# Refining a nanobody against an aminopeptidase P family protein

The target is an aminopeptidase P family N-terminal domain-containing protein from Hyphomicrobiales, possibly just one domain of it.

Target sequence: MTQPPPFPPPFPVDEYCSRLAALRIIMAERQINLLIVDQFEHMVYFSGYRSTAATYQALLIPLDQQPVAVIRALDAPIFAEKSWFADHVAYADNENPIKVVTETIKARGF

Starting nanobody: QVQLQESGGGLVQAGGSLRLSCAASGSSISGDVVGWYRQAPGKQREFVAISGERRSVSAGSVKGRFTISRDNAKNTVYLQMNSLEPEDTAVYYCNVLDYRGAYWGQGTQVTVSA

Modelled complex:
């Protein structure tokens, strides 16, 4: 294809679905039921959301359920704009984000 | 390069079964990650089942009811759908992921009536 497309590039959802599929096959081979992704570059790779926060944020990627992010409340609007998936738990600056992660894992049955 | 054509969709009553097929052409699917996804109107596309060469993963919502399989000799991916529910109504898409990227079919409609 040497001509530019008449419309914008394909939706980013298709690319993120493929990235998750490859990840989930590896998770199944390693008997991993939940992956916690908290490095900025990896969060961008799996969600499209680039974190600039100094506080802890993470994606929770279960083997057989939809992913959910644990996001600083002040950054949640940016997450909602940039991420292909919508589900997230926001924490206030006076909350312990590690506790929010562990409570989210329990609440969602991960 | 890889072209995918889904078939086997249609109208079925709740509790019934369907088998979806996805014929691949242009390249072999051997060694690739293959999958089925679905999208209901107004909802995000969601993963249904994926398969590597040795392992498969089904979404929790369909686990035990839907089974992905593949026949590399026929270059075809299947989705066996049992105990169908109205909530399974969606367009179902076949997907193949190889080293060059992801390839998608055009989709096949599955409609489950009460």
């Amino acid at each position: 294809m040497t001509q530019p497309p008449p419309f914008p590039p394909p939706f980013p959802v298709d690319e993120y679905c493929s990235r998750l599929a490859a990840l989930r096959i590896i998770m199944a081979e390693r008997q991993i039921n939940l992956l916690i992704v908290d490095q900025f570059e990896h969060m961008v790779y799996f969600s499209g959301y680039r974190s600039t926060a100094a506080t802890y944020q993470a994606l929770l990627i279960p083997l057989d359920q939809q992913p959910v992010a644990v996001i600083r409340a002040l950054d949640a609007p940016i997450f909602a704009e940039k991420s292909w998936f919508a589900d997230h738990v926001a924490y206030a600056d006076n909350e312990n984000p590690i506790k929010v992660v562990t409570e989210t894992i329990k609440a969602r049955g991960f | 390069q890889v072209q995918l054509q889904e078939s086997g969709g249609g109208l079925v009553q709740a509790g019934g079964s369907l088998r979806l097929s996805c014929a691949a052409s242009g390249s072999s699917i051997s060694g690739d990650v293959v999958g089925w996804y679905r999208q209901a109107p107004g909802k995000q596309r969601e993963f249904v089942a994926i398969s590597g060469e040795r392992r498969s993963v089904s979404a929790g919502s369909v686990k035990g009811r839907f089974t992905i399989s593949r026949d590399n000799a026929k270059n075809t991916v299947y989705l066996q759908m049992n105990s169908l529910e109205p909530e399974d109504t969606a367009v179902y898409y076949c997907n193949v992921l190889d080293y060059r990227g992801a390839y998608w079919g055009q989709g096949t409609q599955v409609t489950v009536s009460a």

The nanobody sits side-on along a target helix running from D14 to E29. Binder W104, Y37 and L97 cover its near end, while V33, I50 and R55 continue along it. Binder V57, G60 and K63 meet a neighbouring target loop at L63 and D64. Numbering is sequential along each chain, not by an antibody scheme.

Every structure and binding outcome here is computed, not measured.

## Trial 1: R54D/R55T

In CDR2, R54 has no steady contact, while R55 lies against target A28 and E29 and hydrogen-bonds to the A28 backbone. The model says R54D/R55T strengthens the interface, making this the working design. T55 keeps the A28 contact and D54 stays free. A shorter side chain or reduced positive charge may help.

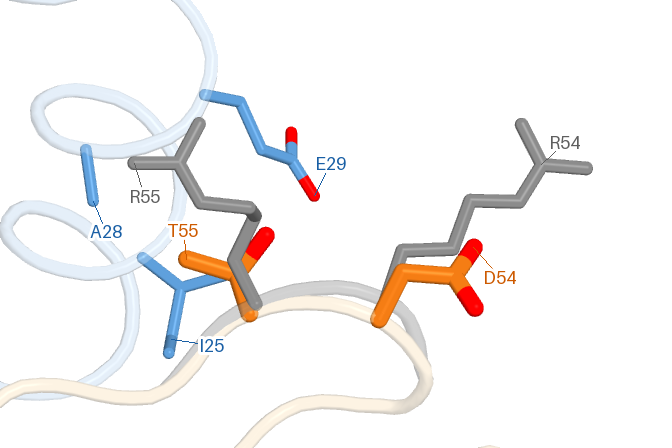
R54D/R55T near target I25, A28 and E29, with old side chains gray, new ones orange and target residues blue. The close-ups each come from a single predicted structure, whose polar contacts are dashed; the text follows the consensus of the predictions, so the two can differ.

## Trial 2: G52H/S58Y/R100L

In CDR2, G52 grazes target I25 and S58 grazes target D64; R100 in CDR3 has no steady partner. With these mutations, predicted engagement is enhanced, and all three are kept. H52 rests on I25 as binder V33 eases away, while Y58 and L100 gain no contacts. Histidine is the plausible contributor, though it is not tested alone.

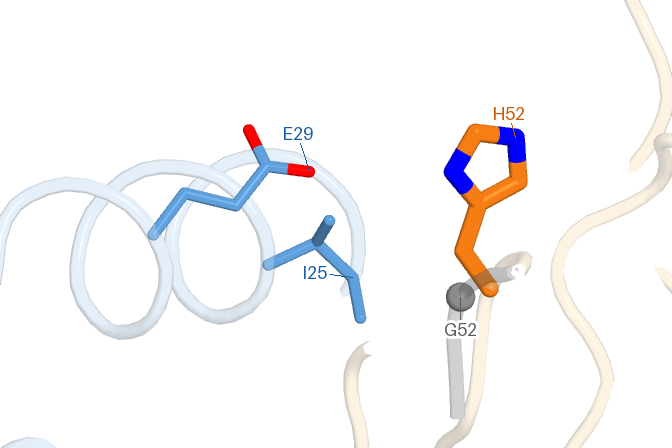
G52H beside target I25 and E29.

## Trial 3: V33L/H52G/V57T

V33 in CDR1 brushes target I25, H52 rests on it, and V57 in CDR2 meets target L63. The binder ends up with far worse predicted binding and no reliable pose. Removing the histidine ring and putting a hydroxyl beside leucine could both cost nonpolar contact.

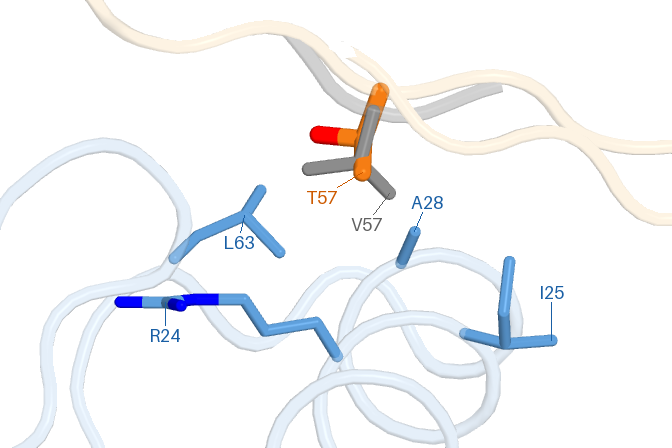
V57T overlaid on the earlier pose, with target R24, I25, A28 and L63.

## Trial 4: V33L/I50D/T55H

V33 skims target I25, I50 in CDR2 nestles against target A21, R24 and I25, and T55 now touches target I25 and E29. The variant is predicted to underperform the working design badly, with no dependable placement. I suspect the cost of burying aspartate's charge where isoleucine sat.

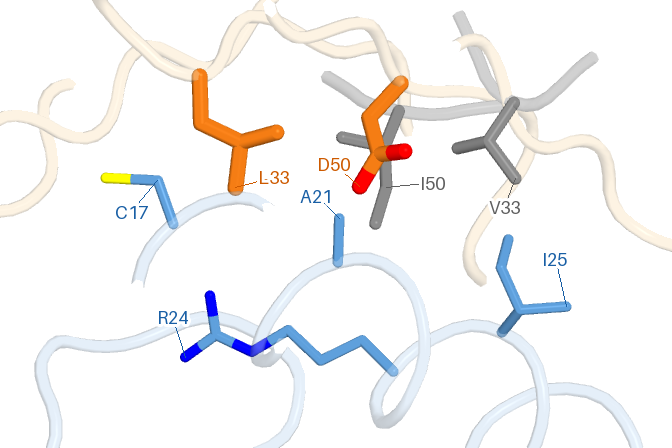
I50D and V33L with target C17, A21, R24 and I25.

## Trial 5: I50W/Y58W/A59V

I50 sits on the target helix, while Y58 and A59 in CDR2 just reach target D64. The model says these mutations greatly weaken the interface, leaving no trustworthy pose. Tryptophan may be too large for position 50, although all three side chains grow.

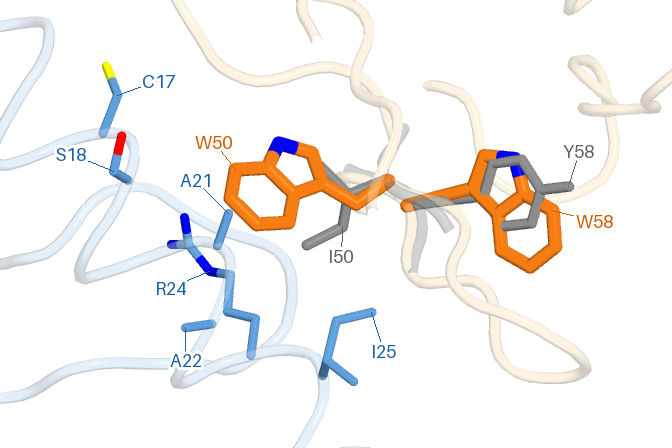
I50W and Y58W overlaid on the earlier pose, with target C17, S18, A21, A22, R24 and I25.

## Trial 6: S51D/L97F

S51 in CDR2 grazes target I25, and L97 in CDR3 leans on target S18. If the binder takes on both mutations, engagement is expected to be preserved; neither is kept. F97 spreads over target C17, S18 and A21, while D51 has no steady contact. The changes may offset each other, or both may be neutral.

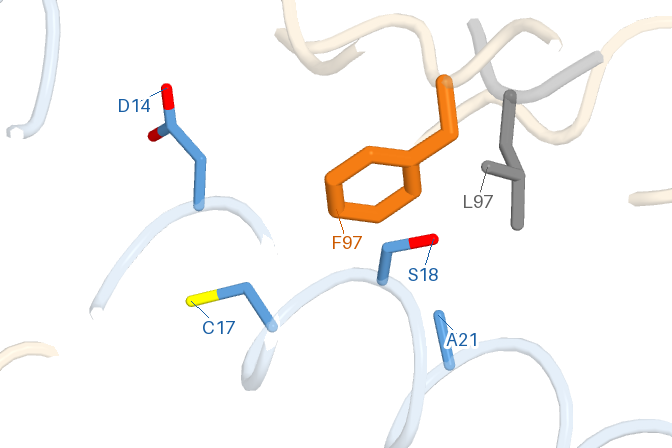
L97F with target D14, C17, S18 and A21.

## Trial 7: T55V/V57F

T55 touches target I25 and E29, and V57 touches target L63. Modelled binding ends up far worse, with no convincing pose. Phenylalanine may crowd the space between helix and loop, and valine removes a hydroxyl near the glutamate.

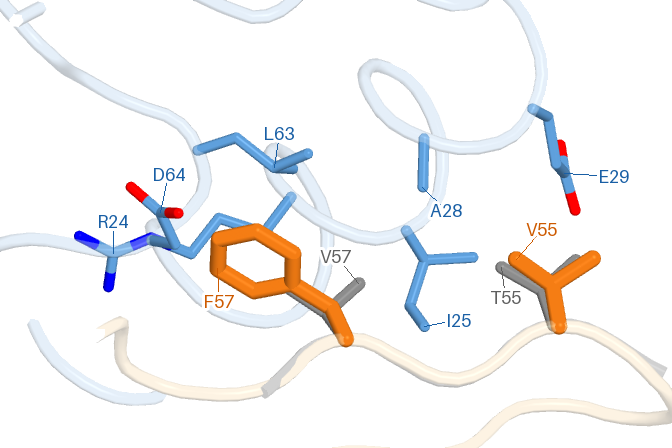
T55V/V57F overlaid on the earlier pose, with target R24, I25, A28, E29, L63 and D64.

## Trial 8: H52A/T55R

H52 and T55 share target I25, with T55 also reaching target E29. In the prediction, this variant underperforms the working design. Both new residues touch I25, but the pose changes and position 55 loses E29. Arginine may be too long to sit as threonine does.

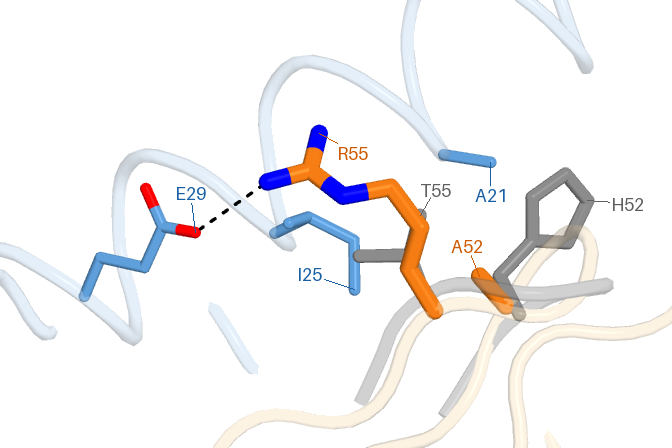
H52A/T55R with target A21, I25 and E29, the old binder overlaid on the new pose.

## Trial 9: H52V/A59Y

H52 lies on target I25, and A59 hardly reaches target D64. The model says the interface is about as strong as before, so the working design stands. V52 retains I25, suggesting that a ring is not essential there. Y59 meets target D64, Q65 and Q66, but binder T55 loses target E29, possibly cancelling a gain.

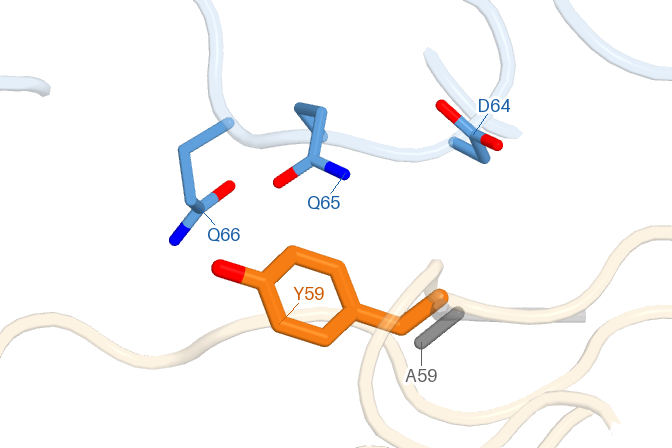
A59Y with target D64, Q65 and Q66.

## Trial 10: Y99K

Y99 in CDR3 makes no lasting target contact. With lysine there, predicted engagement is preserved, and the mutation is not kept. K99 finds no partner either, which probably explains the indifference.

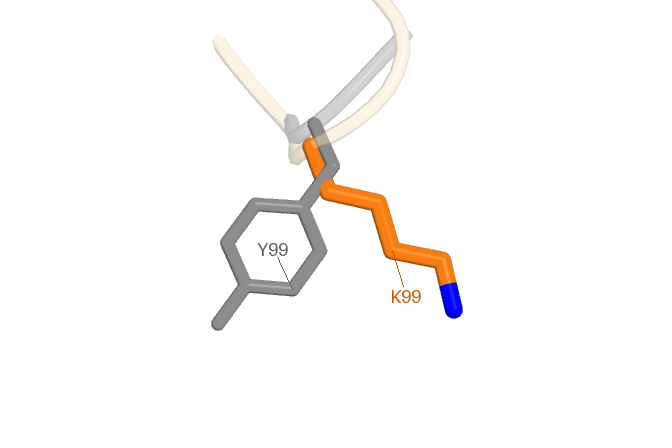
Y99K, with no target residue close enough to draw.

## Trial 11: V57P/A102G

V57 contacts target L63, and A102 in CDR3 skims target S18. The binder ends up binding worse in the model. P57 touches target I25, A28 and L63, and G102 still skims S18, so the contacts do not explain the loss. Proline's backbone constraint or glycine's flexibility might.

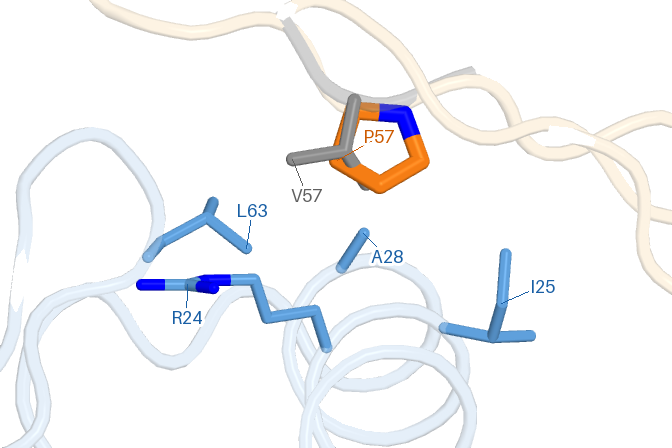
V57P with target R24, I25, A28 and L63.

## Trial 12: I50W/H52M

I50 covers target A21, R24 and I25, and H52 adjoins that same I25. The variant is predicted to fall far below the working design and cannot be placed reliably. Tryptophan at 50 is shared with trial 5, which strengthens the suspicion of crowding.

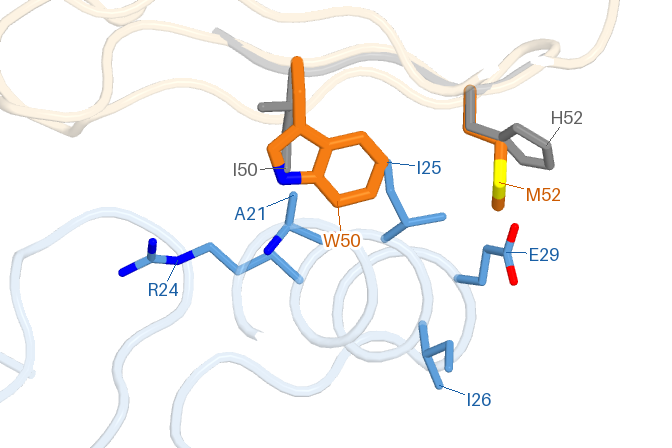
I50W/H52M overlaid on the earlier pose, with target A21, R24, I25, I26 and E29.

## Trial 13: V33Y/Y58H/A59Y

V33 grazes target I25, while Y58 and A59 graze target D64. The model finds interface strength about unchanged, and nothing is carried forward. Y33 reaches target A22 and I25, Y59 lies along target D64 to Q66, and H58 stays peripheral. Why the added contacts bring no gain is unclear.

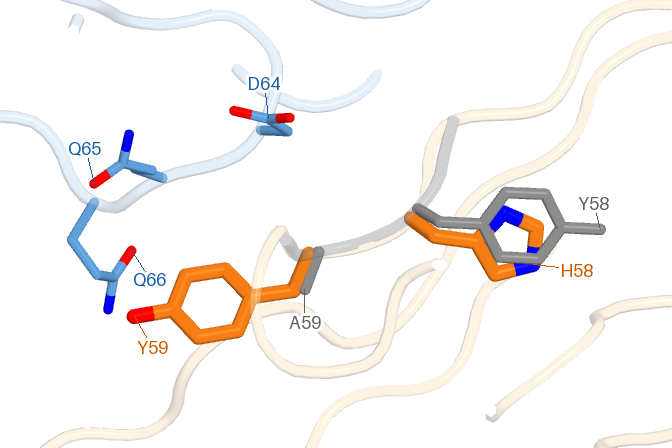
A59Y and Y58H with target D64, Q65 and Q66.

## Trial 14: V33L

V33, at the edge of target I25, now changes alone. With leucine, predicted engagement is enhanced, and V33L joins the working design. L33 covers target A21, A22 and I25; its extra reach probably fills a gap over this nonpolar patch. That points to its companion mutations as the trouble in trials 3 and 4.

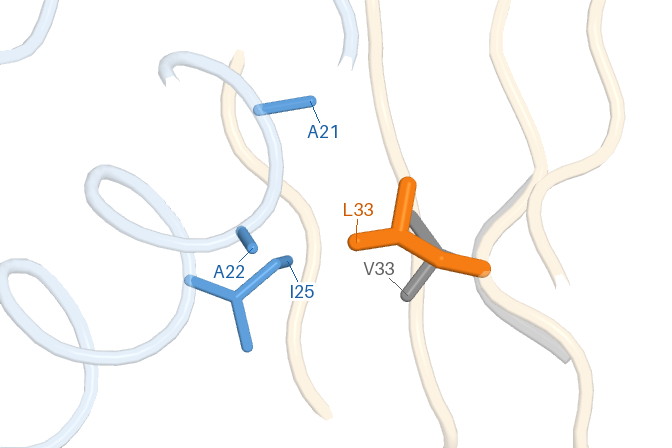
V33L with target A21, A22 and I25.

## Trial 15: T55R/L100E/G101H

T55 meets target I25 and E29, while L100 and G101 in CDR3 have no steady partners. Computed binding ends up worse. R55 keeps E29 but loses I25, and the CDR3 pair stays free. As in trial 8, arginine seems a poor fit despite the nearby acid, though neither trial isolates it.

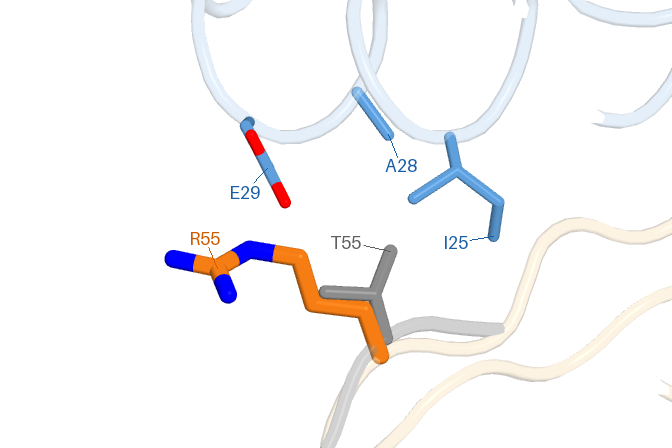
T55R with target I25, A28 and E29.

## Trial 16: G101D

G101 has no persistent contact with the target. The binder with G101D matches the working design in predicted binding and is set aside. D101 also makes none, so its charge presumably stays in solvent.

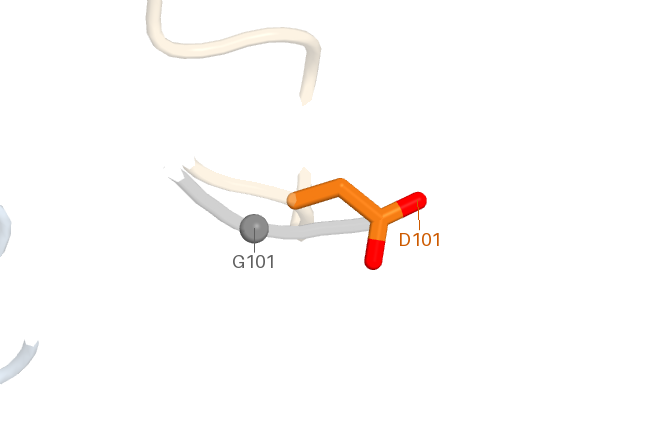
G101D, with no target residue near enough to show.

## Trial 17: L33F/A59H/L97F

L33 covers target A21, A22 and I25, A59 brushes target D64, and L97 touches target S18. The model says these mutations strengthen the interface, and all three enter the working design. F33 lies on A22 and I25, F97 spans S18, A21 and A22, and H59 meets target Q65. Binder T55 also gains a hydrogen bond to target E29. The helix's small side chains plausibly leave room for flat rings, but no single mutation can take the credit.

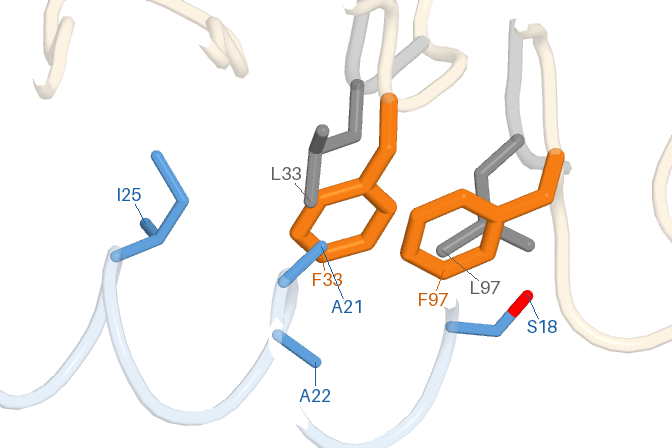
L33F and L97F with target S18, A21, A22 and I25.

## Trial 18: I50F/T55I/F97D

I50 contacts target A21 and I25, T55 hydrogen-bonds to target E29, and F97 covers target S18, A21 and A22. With these mutations, engagement is expected to be severely impaired, and no credible pose emerges. Crowding at 50, a lost hydroxyl at 55 and a charge against the alanines could each contribute.

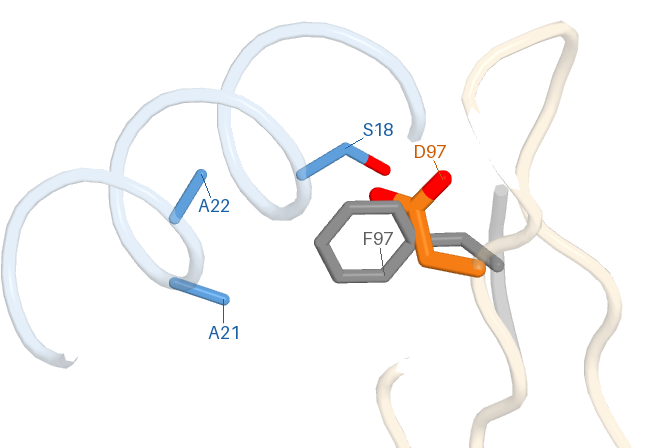
F97D overlaid on the earlier pose, with target S18, A21 and A22.

## Trial 19: V57I/Y58E

V57 now touches target R24, I25 and L63, while Y58 skims target D64. The variant is predicted to underperform the working design. I57 adds target A28 and E58 remains marginal, but binder T55 loses its hydrogen bond and binder R45 leaves target F7. The larger residue may nudge the binder, or glutamate may repel D64.

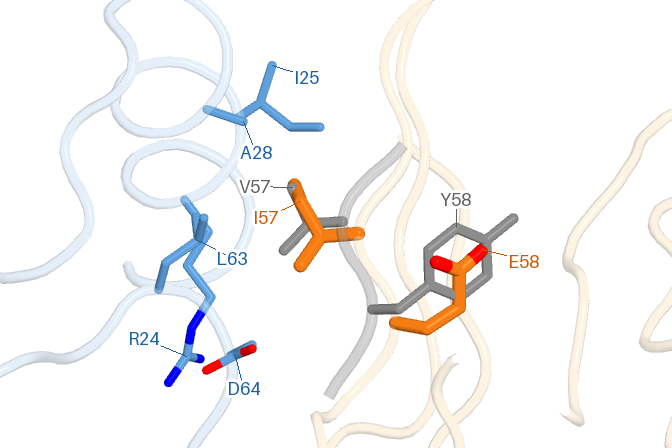
V57I/Y58E with target R24, I25, A28, L63 and D64.

## What this target wants

The best design comes from trial 17 and is predicted to bind far better than the start, with a confidently modelled interface. It carries V33F/G52H/R54D/R55T/S58Y/A59H/L97F/R100L.

Final sequence: QVQLQESGGGLVQAGGSLRLSCAASGSSISGDFVGWYRQAPGKQREFVAISHEDTSVYHGSVKGRFTISRDNAKNTVYLQMNSLEPEDTAVYYCNVFDYLGAYWGQGTQVTVSA

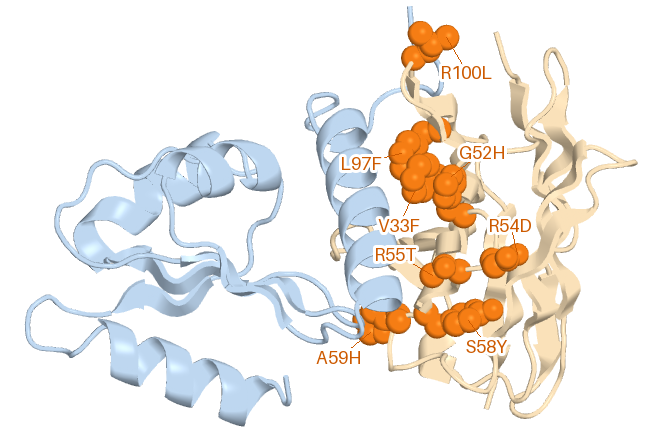
The final complex, target pale blue and binder pale orange, with side chains that differ from the start as orange spheres.

The predictions favor nonpolar cover over target S18, A21, A22 and I25: leucine or phenylalanine at binder positions 33 and 97, isoleucine at 50, and histidine or perhaps valine at 52. Further along they favor compact residues, with binder T55 offering a hydroxyl to target E29 and V57 fitting between helix and loop.

The framework, never mutated here, supplies much of the rest. Binder Y37 and W104 hold the helix at target D14 and C17, while R45, E46, F47 and G60, joined by H59 of CDR2, line the target loop from D64 to Q66. Binder positions 99 and 101 appear to offer little.

The predictions disfavor aspartate or aromatic rings at 50, arginine at 55, the tested replacements for V57, and aspartate at 97, though each warning comes from combined mutations. They favor a snug fit to the helix over simply adding contacts.